The target, 4a-hydroxytetrahydrobiopterin dehydratase from Paenibacillus: MQFMEEELREQVSKLEGWKLEQDTLVRKYMFNEYMKGIAFVDEVAAISEAFEHHPHITVDYKTVFLRLSAAEEEGLTALDIRQAHEFNEAFEKNR

The starting binder, an antibody Fv: VH: QVQLVQSGAEVKKPGASVKVSCKAFGYTFTGHLIHWVRQAPGQGLEWVGWIFPLGGVTRYAQKFQGRVTMTRDTSISTAYMELSRLRSDDTAVYYCARMPQFDNPPEKDYWGQGTMVTVSS VL: DIQMTQSPSSVSASVGDRVTIACQASQSVIDFLNWYQQRPGKAPQLLIYKASSLYSGVPSRFSGSGSGTDFTLTINSLQPEDFATYYCQQNLWGPYTFGGGTKLEIK

Predicted complex (target, then binder):
Amino acid sequence: MQFMEEELREQVSKLEGWKLEQDTLVRKYMFNEYMKGIAFVDEVAAISEAFEHHPHITVDYKTVFLRLSAAEEEGLTALDIRQAHEFNEAFEKNR
Amino acid sequence: QVQLVQSGAEVKKPGASVKVSCKAFGYTFTGHLIHWVRQAPGQGLEWVGWIFPLGGVTRYAQKFQGRVTMTRDTSISTAYMELSRLRSDDTAVYYCARMPQFDNPPEKDYWGQGTMVTVSS
Amino acid sequence: DIQMTQSPSSVSASVGDRVTIACQASQSVIDFLNWYQQRPGKAPQLLIYKASSLYSGVPSRFSGSGSGTDFTLTINSLQPEDFATYYCQQNLWGPYTFGGGTKLEIK
């Protein structure tokens, strides 16, 4: 349990652009075109359905903010890390 | 009774394309990822990519980017993998499968029977 | 990409033996490590998921252990049906890479 928690924190530090605010992973994504940000949000939604875990999504013109709360009460899980990685892949696809 | 049934063997020439189908039975097709894995004769397993049928989101191994396209038709619960610009080293058995998603395995081990694709001049 | 290195590439053993197969990841995959069995001419079948969790219907003589980068599949009291090729696979970071396989042969 403690070893797994330390591993998870190390993996979070390797997630490009994501920061940990208490038990919430947060990232800002910036786009050159508003509609690319919307296409990104569509893919985030599909990924969230596949993972059955949904972030809070804020669209501020060409900037998208994602807030992903820990899926379990004990804090971050490997699911949260993997899901944030999939969102980064969606960004690369739509940037 | 969950089942994945794939299309039959294909023989292709270099430069051609192949499209393999994978029809799902016995579960909600749109609720689960479909993975594609290949195995060259006498070789190990190689992950190609996945598709999530709801929304059609895909991920490909970088090795196949630009040559592979995964699609689906939800009306007939069928996933497709198309590989273009075939080379002789694309000769392999291609499997569709459901795999452990996150820390939850599928209720049953669901691999298609495999589709042999042979690329020869 | 995360490279998965299996050892040995093959092993000869007798029915009743204990066999251990190792899998090493090039970087930590935490416990996102699966083991598959593939009999000749058949599709692979899941044995172990999440490093140590036994998949439903798999005999208890199979066990998995490890975390981070080093993982082990152990088969206790080998049976005739266990002669197959075994693959590890990580599923934390895409692409979800497989090890090179370990062929278990009858001695």
């Amino acid at each position: 349990m403690q070893f797994m928690e330390e591993e998870l924190r190390e993996q979070v530090s390797k997630l490009e652009g994501w920061k940990l605010e208490q038990d919430t992973l947060v990232r800002k994504y910036m786009f050159n075109e508003y509609m690319k940000g919307i296409a990104f949000v569509d893919e985030v939604a599909a990924i969230s359905e596949a993972f059955e875990h949904h972030p809070h999504i804020t669209v501020d013109y060409k900037t998208v903010f994602l807030r992903l709360s820990a899926a379990e009460e004990e804090g971050l899980t490997a699911l949260d890390i993997r899901q944030a990685h999939e969102f980064n892949e969606a960004f690369e696809k739509n940037r | 009774q969950v089942q994945l049934v794939q299309s039959g063997a294909e023989v292709k020439k270099p430069g051609a394309s192949v499209k393999v189908s994978c029809k799902a039975f016995g579960y909600t097709f749109t609720g689960h990822l479909i993975h594609w894995v290949r195995q060259a004769p006498g070789q190990g397993l190689e992950w190609v990519g996945w598709i999530f049928p709801l929304g059609g989101v895909t991920r490909y191994a970088q090795k196949f980017q630009g040559r592979v396209t995964m699609t689906r038709d939800t009306s007939i619960s069928t996933a497709y993998m198309e590989l273009s610009r075939l080379r002789s080293d694309d000769t392999a058995v291609y499997y569709c499968a459901r795999m452990p998603q996150f820390d939850n395995p599928p209720e049953k081990d669901y691999w298609g029977q495999g589709t042999m694709v042979t690329v020869s001049s | 990409d995360i490279q998965m290195t299996q050892s040995p590439s093959s092993v000869s053993a007798s029915v009743g033996d204990r066999v251990t197969i190792a899998c090493q990841a090039s970087q930590s995959v935490i416990d996102f490590l699966n083991w598959y069995q593939q009999r000749p001419g058949k599709a692979p079948q899941l044995l172990i998921y999440k490093a140590s969790s036994l998949y439903s219907g798999v005999p208890s003589r199979f066990s998995g252990s490890g975390s981070g980068t080093d993982f082990t599949l152990t088969i206790n009291s080998l049976q005739p049906e266990d002669f197959a090729t075994y693959y590890c696979q990580q599923n934390l970071w895409g692409p979800y890479t497989f090890g090179g396989g370990t062929k278990l042969e009858i001695k």

The site is mostly helical. The heavy chain faces target E43, E49, A50 and E89, the light chain reaches target E7, Q11, A78, I81 and H85, and both touch target R82 and E86.

Binder residues are marked heavy or light, and numbering is sequential along each chain. Every structure here is computed, and every binding outcome is inferred from those models without measurement. Each variant is built on, and compared with, the best design so far, and its replacements are kept only if it ranks higher.

## Variant 1

Problem: Heavy T58, in CDR-H2, only grazes target K93. What does heavy T58Q do?

Solution: The ranking is about the same. Glutamine also just brushes target K93, so its extra length seems to add nothing.

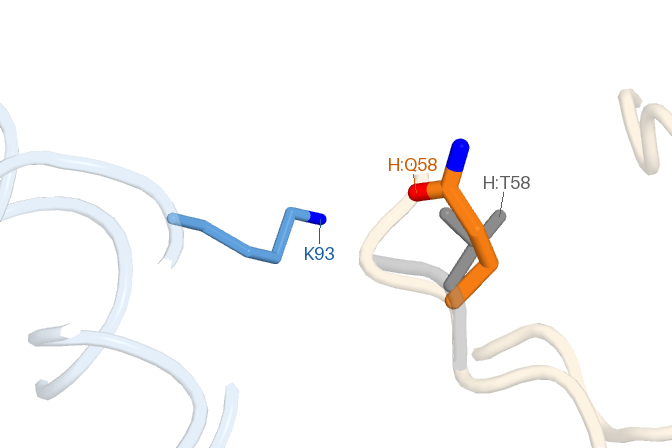
Heavy T58Q beside target K93, with the old side chain gray, the new one orange and the target blue. Here and below, any dashes link polar atoms that lie close in one sampled model; the description keeps to bonds found in a majority of the models.

## Variant 2

Problem: Heavy F52, in CDR-H2, rests against target E49 and A50. How does heavy F52Y fare?

Solution: It ranks lower, and the binder cannot be placed reliably. The added hydroxyl may crowd the target helix or lack a polar partner.

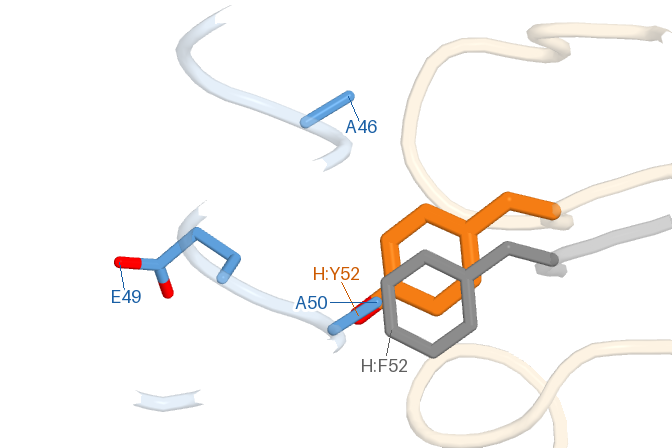
Heavy F52Y with target A46, E49 and A50.

## Variant 3

Problem: Heavy Q101, in CDR-H3, lightly touches target A50 and R82. What follows from heavy Q101Y?

Solution: The replacement is predicted to impair binding. No dependable pose emerges, so a poor fit for the bulky ring is only a guess.

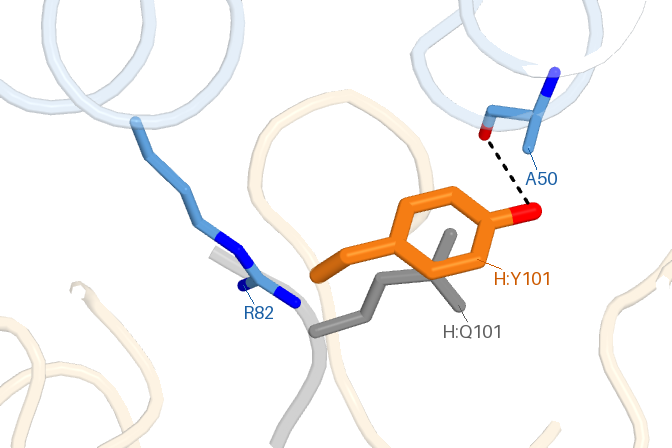
Heavy Q101Y with target A50 and R82.

## Variant 4

Problem: Light Y96, in CDR-L3, lies against target R82 and hydrogen-bonds to it and target E86. How does light Y96K compare?

Solution: It is predicted to bind more weakly, with an uncertain pose. Lysine might pair with target E86, but probably sacrifices ring packing and brings like charge near target R82.

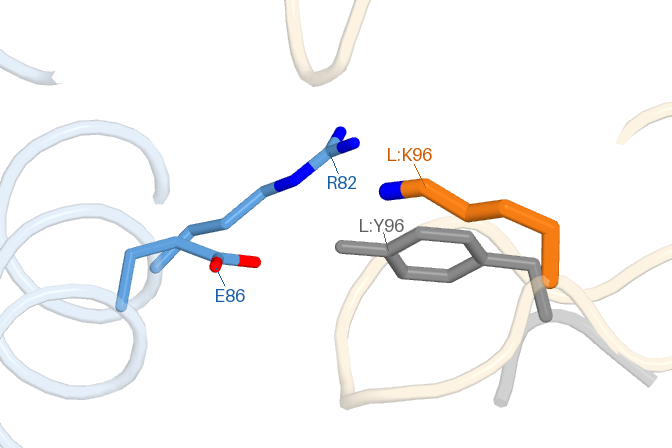
Light Y96K superposed on the earlier pose, with target R82 and E86.

## Variant 5

Problem: Heavy R59, in CDR-H2, forms salt bridges with target E43 and E86 and hydrogen-bonds to the latter's backbone. It also touches target E89 and sits near the like-charged target K93. What does heavy R59G do?

Solution: The variant ranks lower and has no clear placement. Glycine cannot form salt bridges, which likely explains the loss.

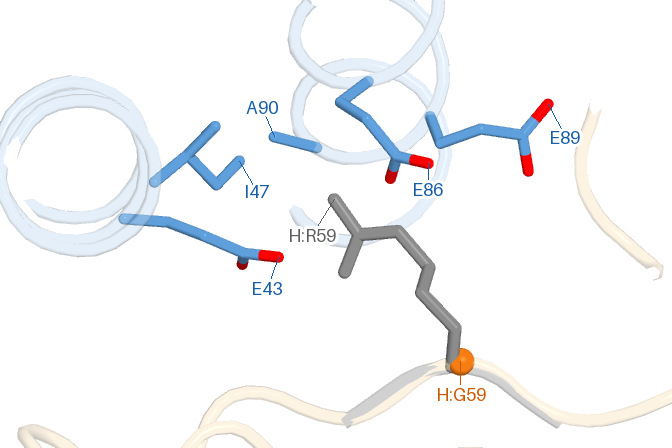
Heavy R59G superposed on the earlier pose, with target E43, I47, E86, E89 and A90.

## Variant 6

Problem: Heavy R59 bridges target E43 and E86. What happens with a ring there, in heavy R59Y?

Solution: Binding is predicted to be weaker, and the pose is unresolved. Tyrosine offers bulk and a hydrogen bond donor, which apparently cannot substitute for arginine among these glutamates.

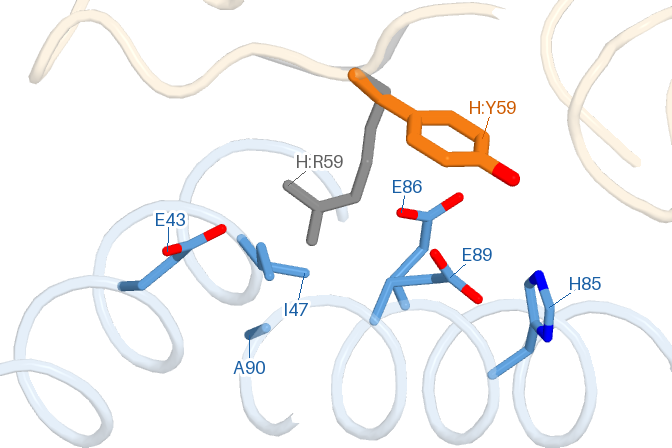
Heavy R59Y superposed on the earlier pose, with target E43, I47, H85, E86, E89 and A90.

## Variant 7

Problem: Heavy W50, in CDR-H2, makes only marginal contact with target E86. Where does heavy W50N rank?

Solution: It ranks lower, without a trustworthy pose. So slight a contact does not explain this; tryptophan may support the neighbouring binding loops.

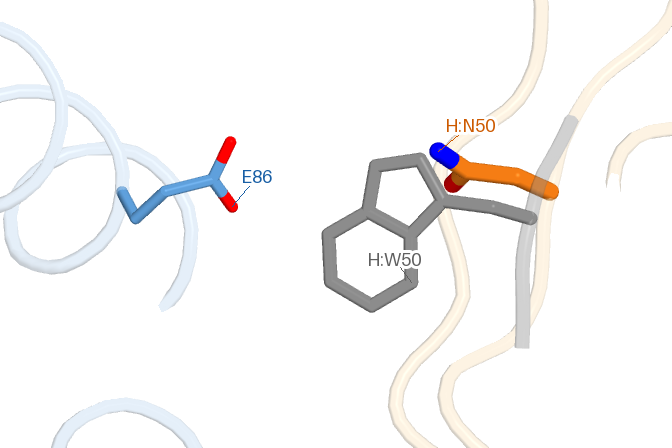
Heavy W50N with target E86.

## Variant 8

Problem: Heavy W50 grazes target E86, while heavy L54, in the same loop, leans on target E49. What comes of heavy W50M + heavy L54F?

Solution: The pair is predicted to impair binding and leaves the placement in doubt. Losing tryptophan may again be costly, though the phenylalanine could contribute.

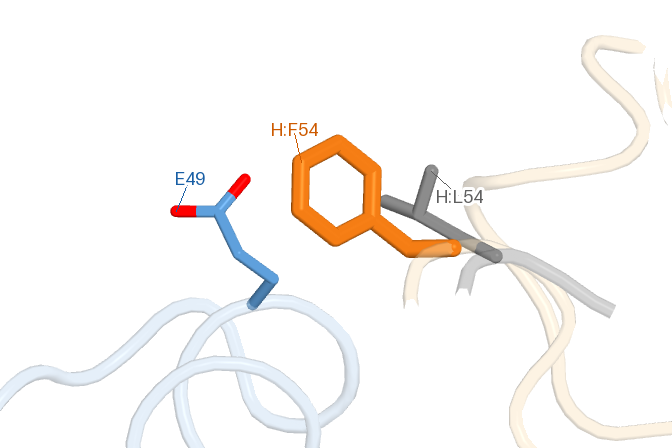
Heavy L54F with target E49.

## Variant 9

Problem: Heavy F102, in CDR-H3, sits against target L79 and R82. How does heavy F102S fare?

Solution: It ranks far higher and becomes the best design so far. Serine scarcely touches target R82. Heavy L33 now meets target A50 and F51, and heavy V57 meets target A46, although heavy L54 leaves target E49 and light Y96 loses its hydrogen bond to target R82. The large ring may have kept other loops from settling onto the target.

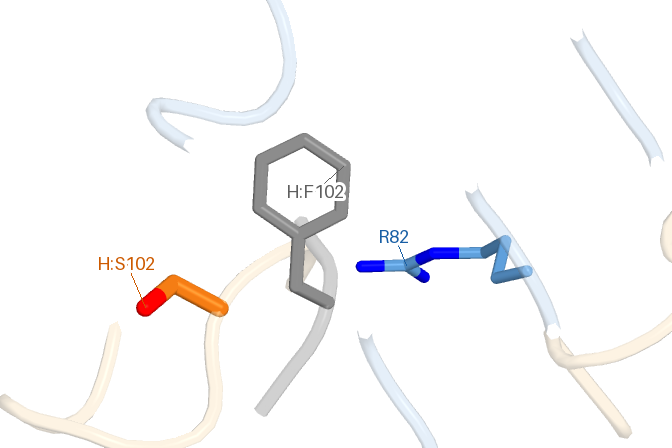
Heavy F102S with target R82, the earlier binder superposed on the variant's pose.

## Variant 10

Problem: Heavy F52 covers target A46, E49 and A50. Light W93, in CDR-L3, covers target Q11, L15, I81 and H85. What is the effect of heavy F52L + light W93K?

Solution: This variant is predicted to bind more tightly, and both replacements are kept. Leucine retains the two alanines, and lysine only target H85. Heavy L54 gains target A46 and E49, and light S28 hydrogen-bonds to target Q11. Some contacts disappear, including a backbone hydrogen bond from light G94 to target H85. Less bulk may let neighbours seat better, but neither replacement can be credited alone.

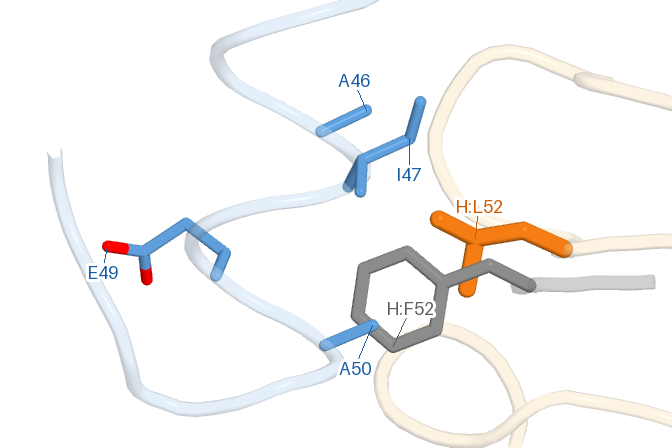
Heavy F52L with target A46, I47, E49 and A50.

## Variant 11

Problem: Heavy L33, in CDR-H1, touches target F51. Heavy T58 now hydrogen-bonds to target K93 through both backbone and side chain. Where does heavy L33Y + heavy T58Y rank?

Solution: It ranks lower. Heavy Y33 contacts target A50 instead, and heavy Y58 lies against target K93, keeping just the backbone bond. Heavy R59 loses both bonds to target E86, a plausible cause that either ring could have triggered.

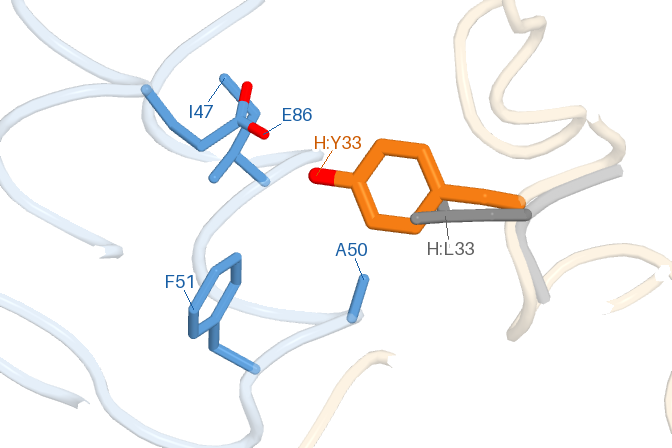
Heavy L33Y with target I47, A50, F51 and E86.

## Variant 12

Problem: Heavy L54 contacts target A46 and E49, and light L92, in CDR-L3, contacts target I81 and R82. What does heavy L54Q + light L92M do?

Solution: Weaker binding is predicted. Glutamine merely skims target A46, and methionine keeps only target I81. Heavy D103 gains target L79, but light N91 loses its backbone hydrogen bond to target R82. One or both leucines probably fit more snugly.

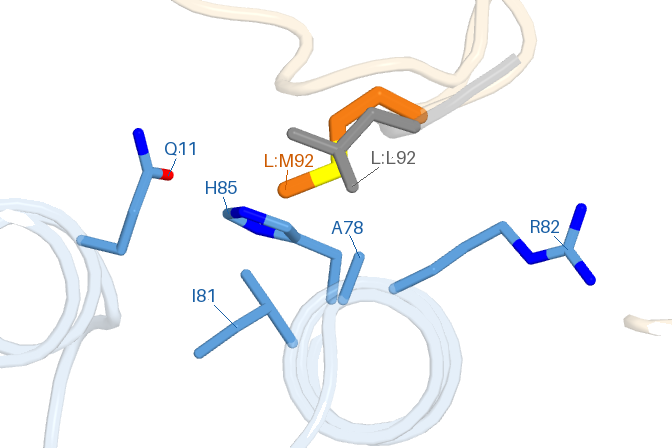
Light L92M with target Q11, A78, I81, R82 and H85.

## Variant 13

Problem: Heavy L33 rests on target F51. How does heavy L33I compare?

Solution: Predicted binding is essentially unchanged, so leucine stays. Isoleucine keeps target F51 and adds target A50, suggesting that either isomer serves.

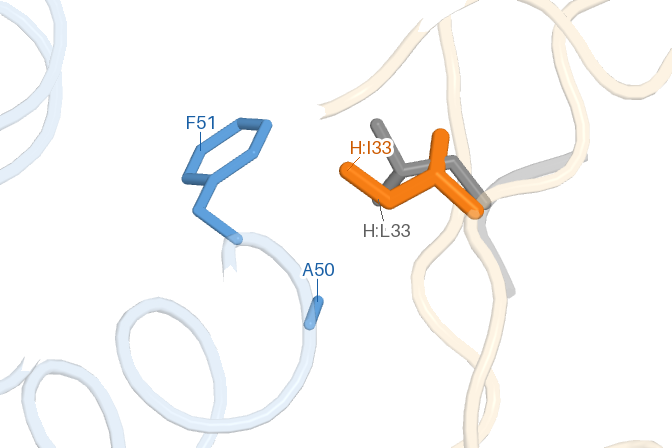
Heavy L33I with target A50 and F51.

## Variant 14

Problem: Light I30, in CDR-L1, nestles among target F3, Q11, A78 and I81, and light K93 touches target H85. What follows from light I30L + light K93V?

Solution: The ranking holds about level, and neither is kept. Leucine preserves those contacts and adds target E7, valine still touches target H85, and heavy D103 gains target L79. The lysine's charge therefore seems dispensable.

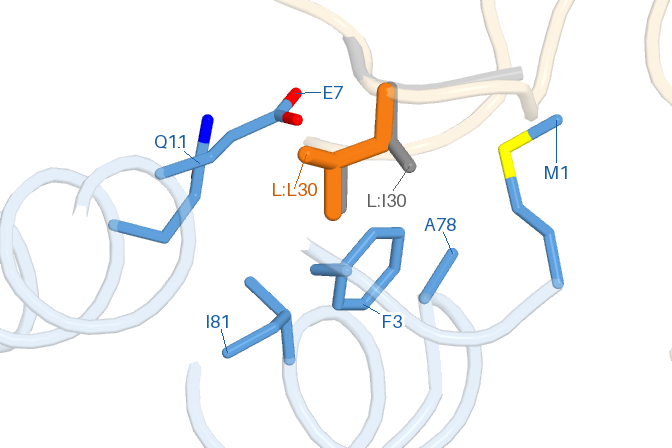
Light I30L with target M1, F3, E7, Q11, A78 and I81.

## Variant 15

Problem: Heavy R59 pairs with target E43 and E86, while heavy D103, in CDR-H3, brushes target L79. How does heavy R59K + heavy D103V fare?

Solution: It ranks far lower. Lysine pairs with target E86 and E89, giving up target E43 and the backbone hydrogen bond, while valine settles against target L79. Heavy L54, T58 and Q101 also lose contacts. Arginine's reach and forked tip probably matter beyond its charge, though valine may share the blame.

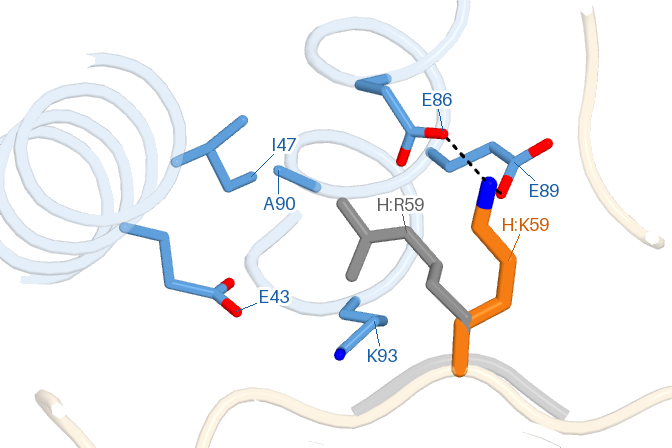
Heavy R59K with target E43, I47, E86, E89, A90 and K93.

## Variant 16

Problem: Heavy V57, in CDR-H2, lies against target E43. What does heavy V57I do?

Solution: Little changes in predicted binding, and valine stays. Isoleucine makes the same contact while heavy L54 loses target E49, so the extra carbon appears to offer no advantage.

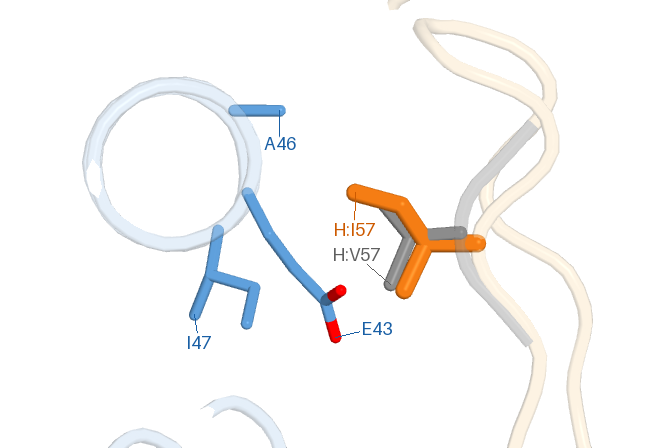
Heavy V57I with target E43, A46 and I47.

## Variant 17

Problem: Heavy G31, in CDR-H1, grazes target A50, and heavy L52 covers target A46 and A50. What comes of heavy G31V + heavy L52M?

Solution: Together they are predicted to impair binding. Valine skims target E49 and A50, and methionine adds target E49. Despite gains elsewhere, heavy L33 and Q101 both lose target F51, and heavy L54 loses target A46. Either replacement may nudge the loops off these hydrophobic residues.

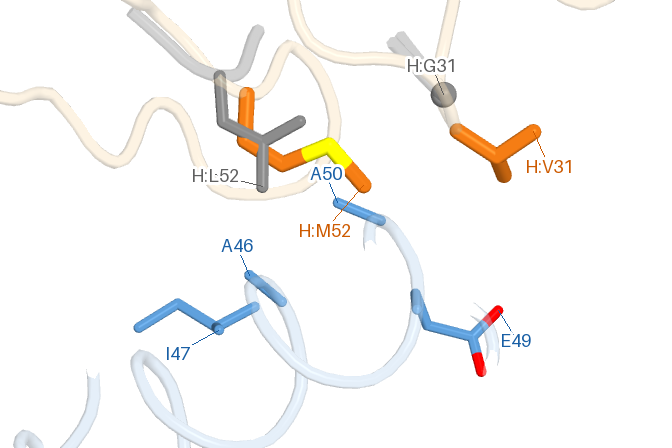
Heavy G31V + heavy L52M with target A46, I47, E49 and A50.

## Variant 18

Problem: Heavy P100, in CDR-H3, has no consistent target contact. Heavy Q101 touches target F51, hydrogen-bonds to the backbone of target A50, and bonds to target R82 through its own backbone. Where does heavy P100I + heavy Q101E rank?

Solution: It ranks higher, and both are kept. Glutamate trades the bond to target A50 for a salt bridge with target R82, which isoleucine just brushes. Heavy W50 closes onto target E86, and light Y96 regains its hydrogen bond to target R82. The charge pair is a likely reason, though removing proline may also help the loop adjust.

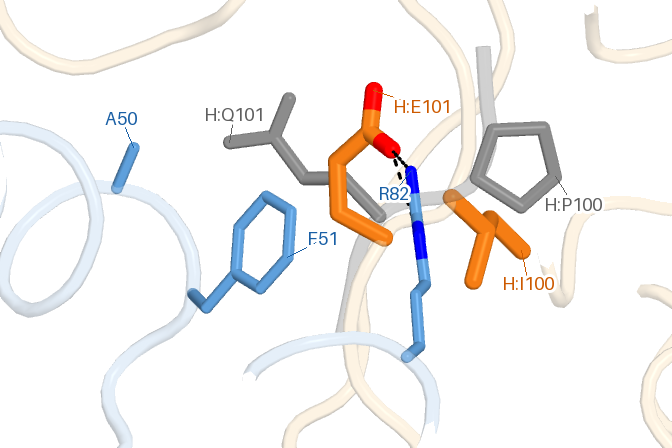
Heavy P100I + heavy Q101E with target A50, F51 and R82.

## What the predictions favor

The best design overall is variant 18: VH: QVQLVQSGAEVKKPGASVKVSCKAFGYTFTGHLIHWVRQAPGQGLEWVGWILPLGGVTRYAQKFQGRVTMTRDTSISTAYMELSRLRSDDTAVYYCARMIESDNPPEKDYWGQGTMVTVSS VL: DIQMTQSPSSVSASVGDRVTIACQASQSVIDFLNWYQQRPGKAPQLLIYKASSLYSGVPSRFSGSGSGTDFTLTINSLQPEDFATYYCQQNLKGPYTFGGGTKLEIK

It carries heavy F52L + heavy P100I + heavy Q101E + heavy F102S + light W93K, ranks far higher than the start, and has a confidently modelled interface.

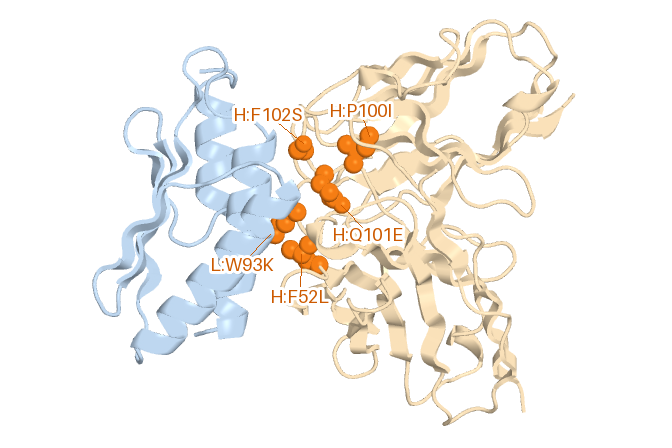
The whole final complex, with the target pale blue, the binder pale orange and side chains that differ from the start as orange spheres.

The predictions favor a polar core, with arginine at heavy 59 spanning target E43 and E86, and tyrosine at light 96 bonding to target R82 and E86. They also favor tryptophan at heavy 50, a small serine at heavy 102, and glutamate at heavy 101 facing target R82, the last tested only alongside isoleucine at heavy 100.

Around this core they favor medium-sized aliphatic side chains: leucines at heavy 52 and 54 over target A46, E49 and A50, leucine or isoleucine at heavy 33 against target F51, and leucine at light 92 against target I81. Heavy 57 and light 30 accept close aliphatic relatives, and light 93 appears to accept lysine or valine.

The predictions argue against phenylalanine at heavy 102, tyrosine at heavy 52 or 101, and replacing heavy W50, heavy R59 or light Y96. Added bulk is best avoided where it may pull neighbouring residues away from target F51 or E86.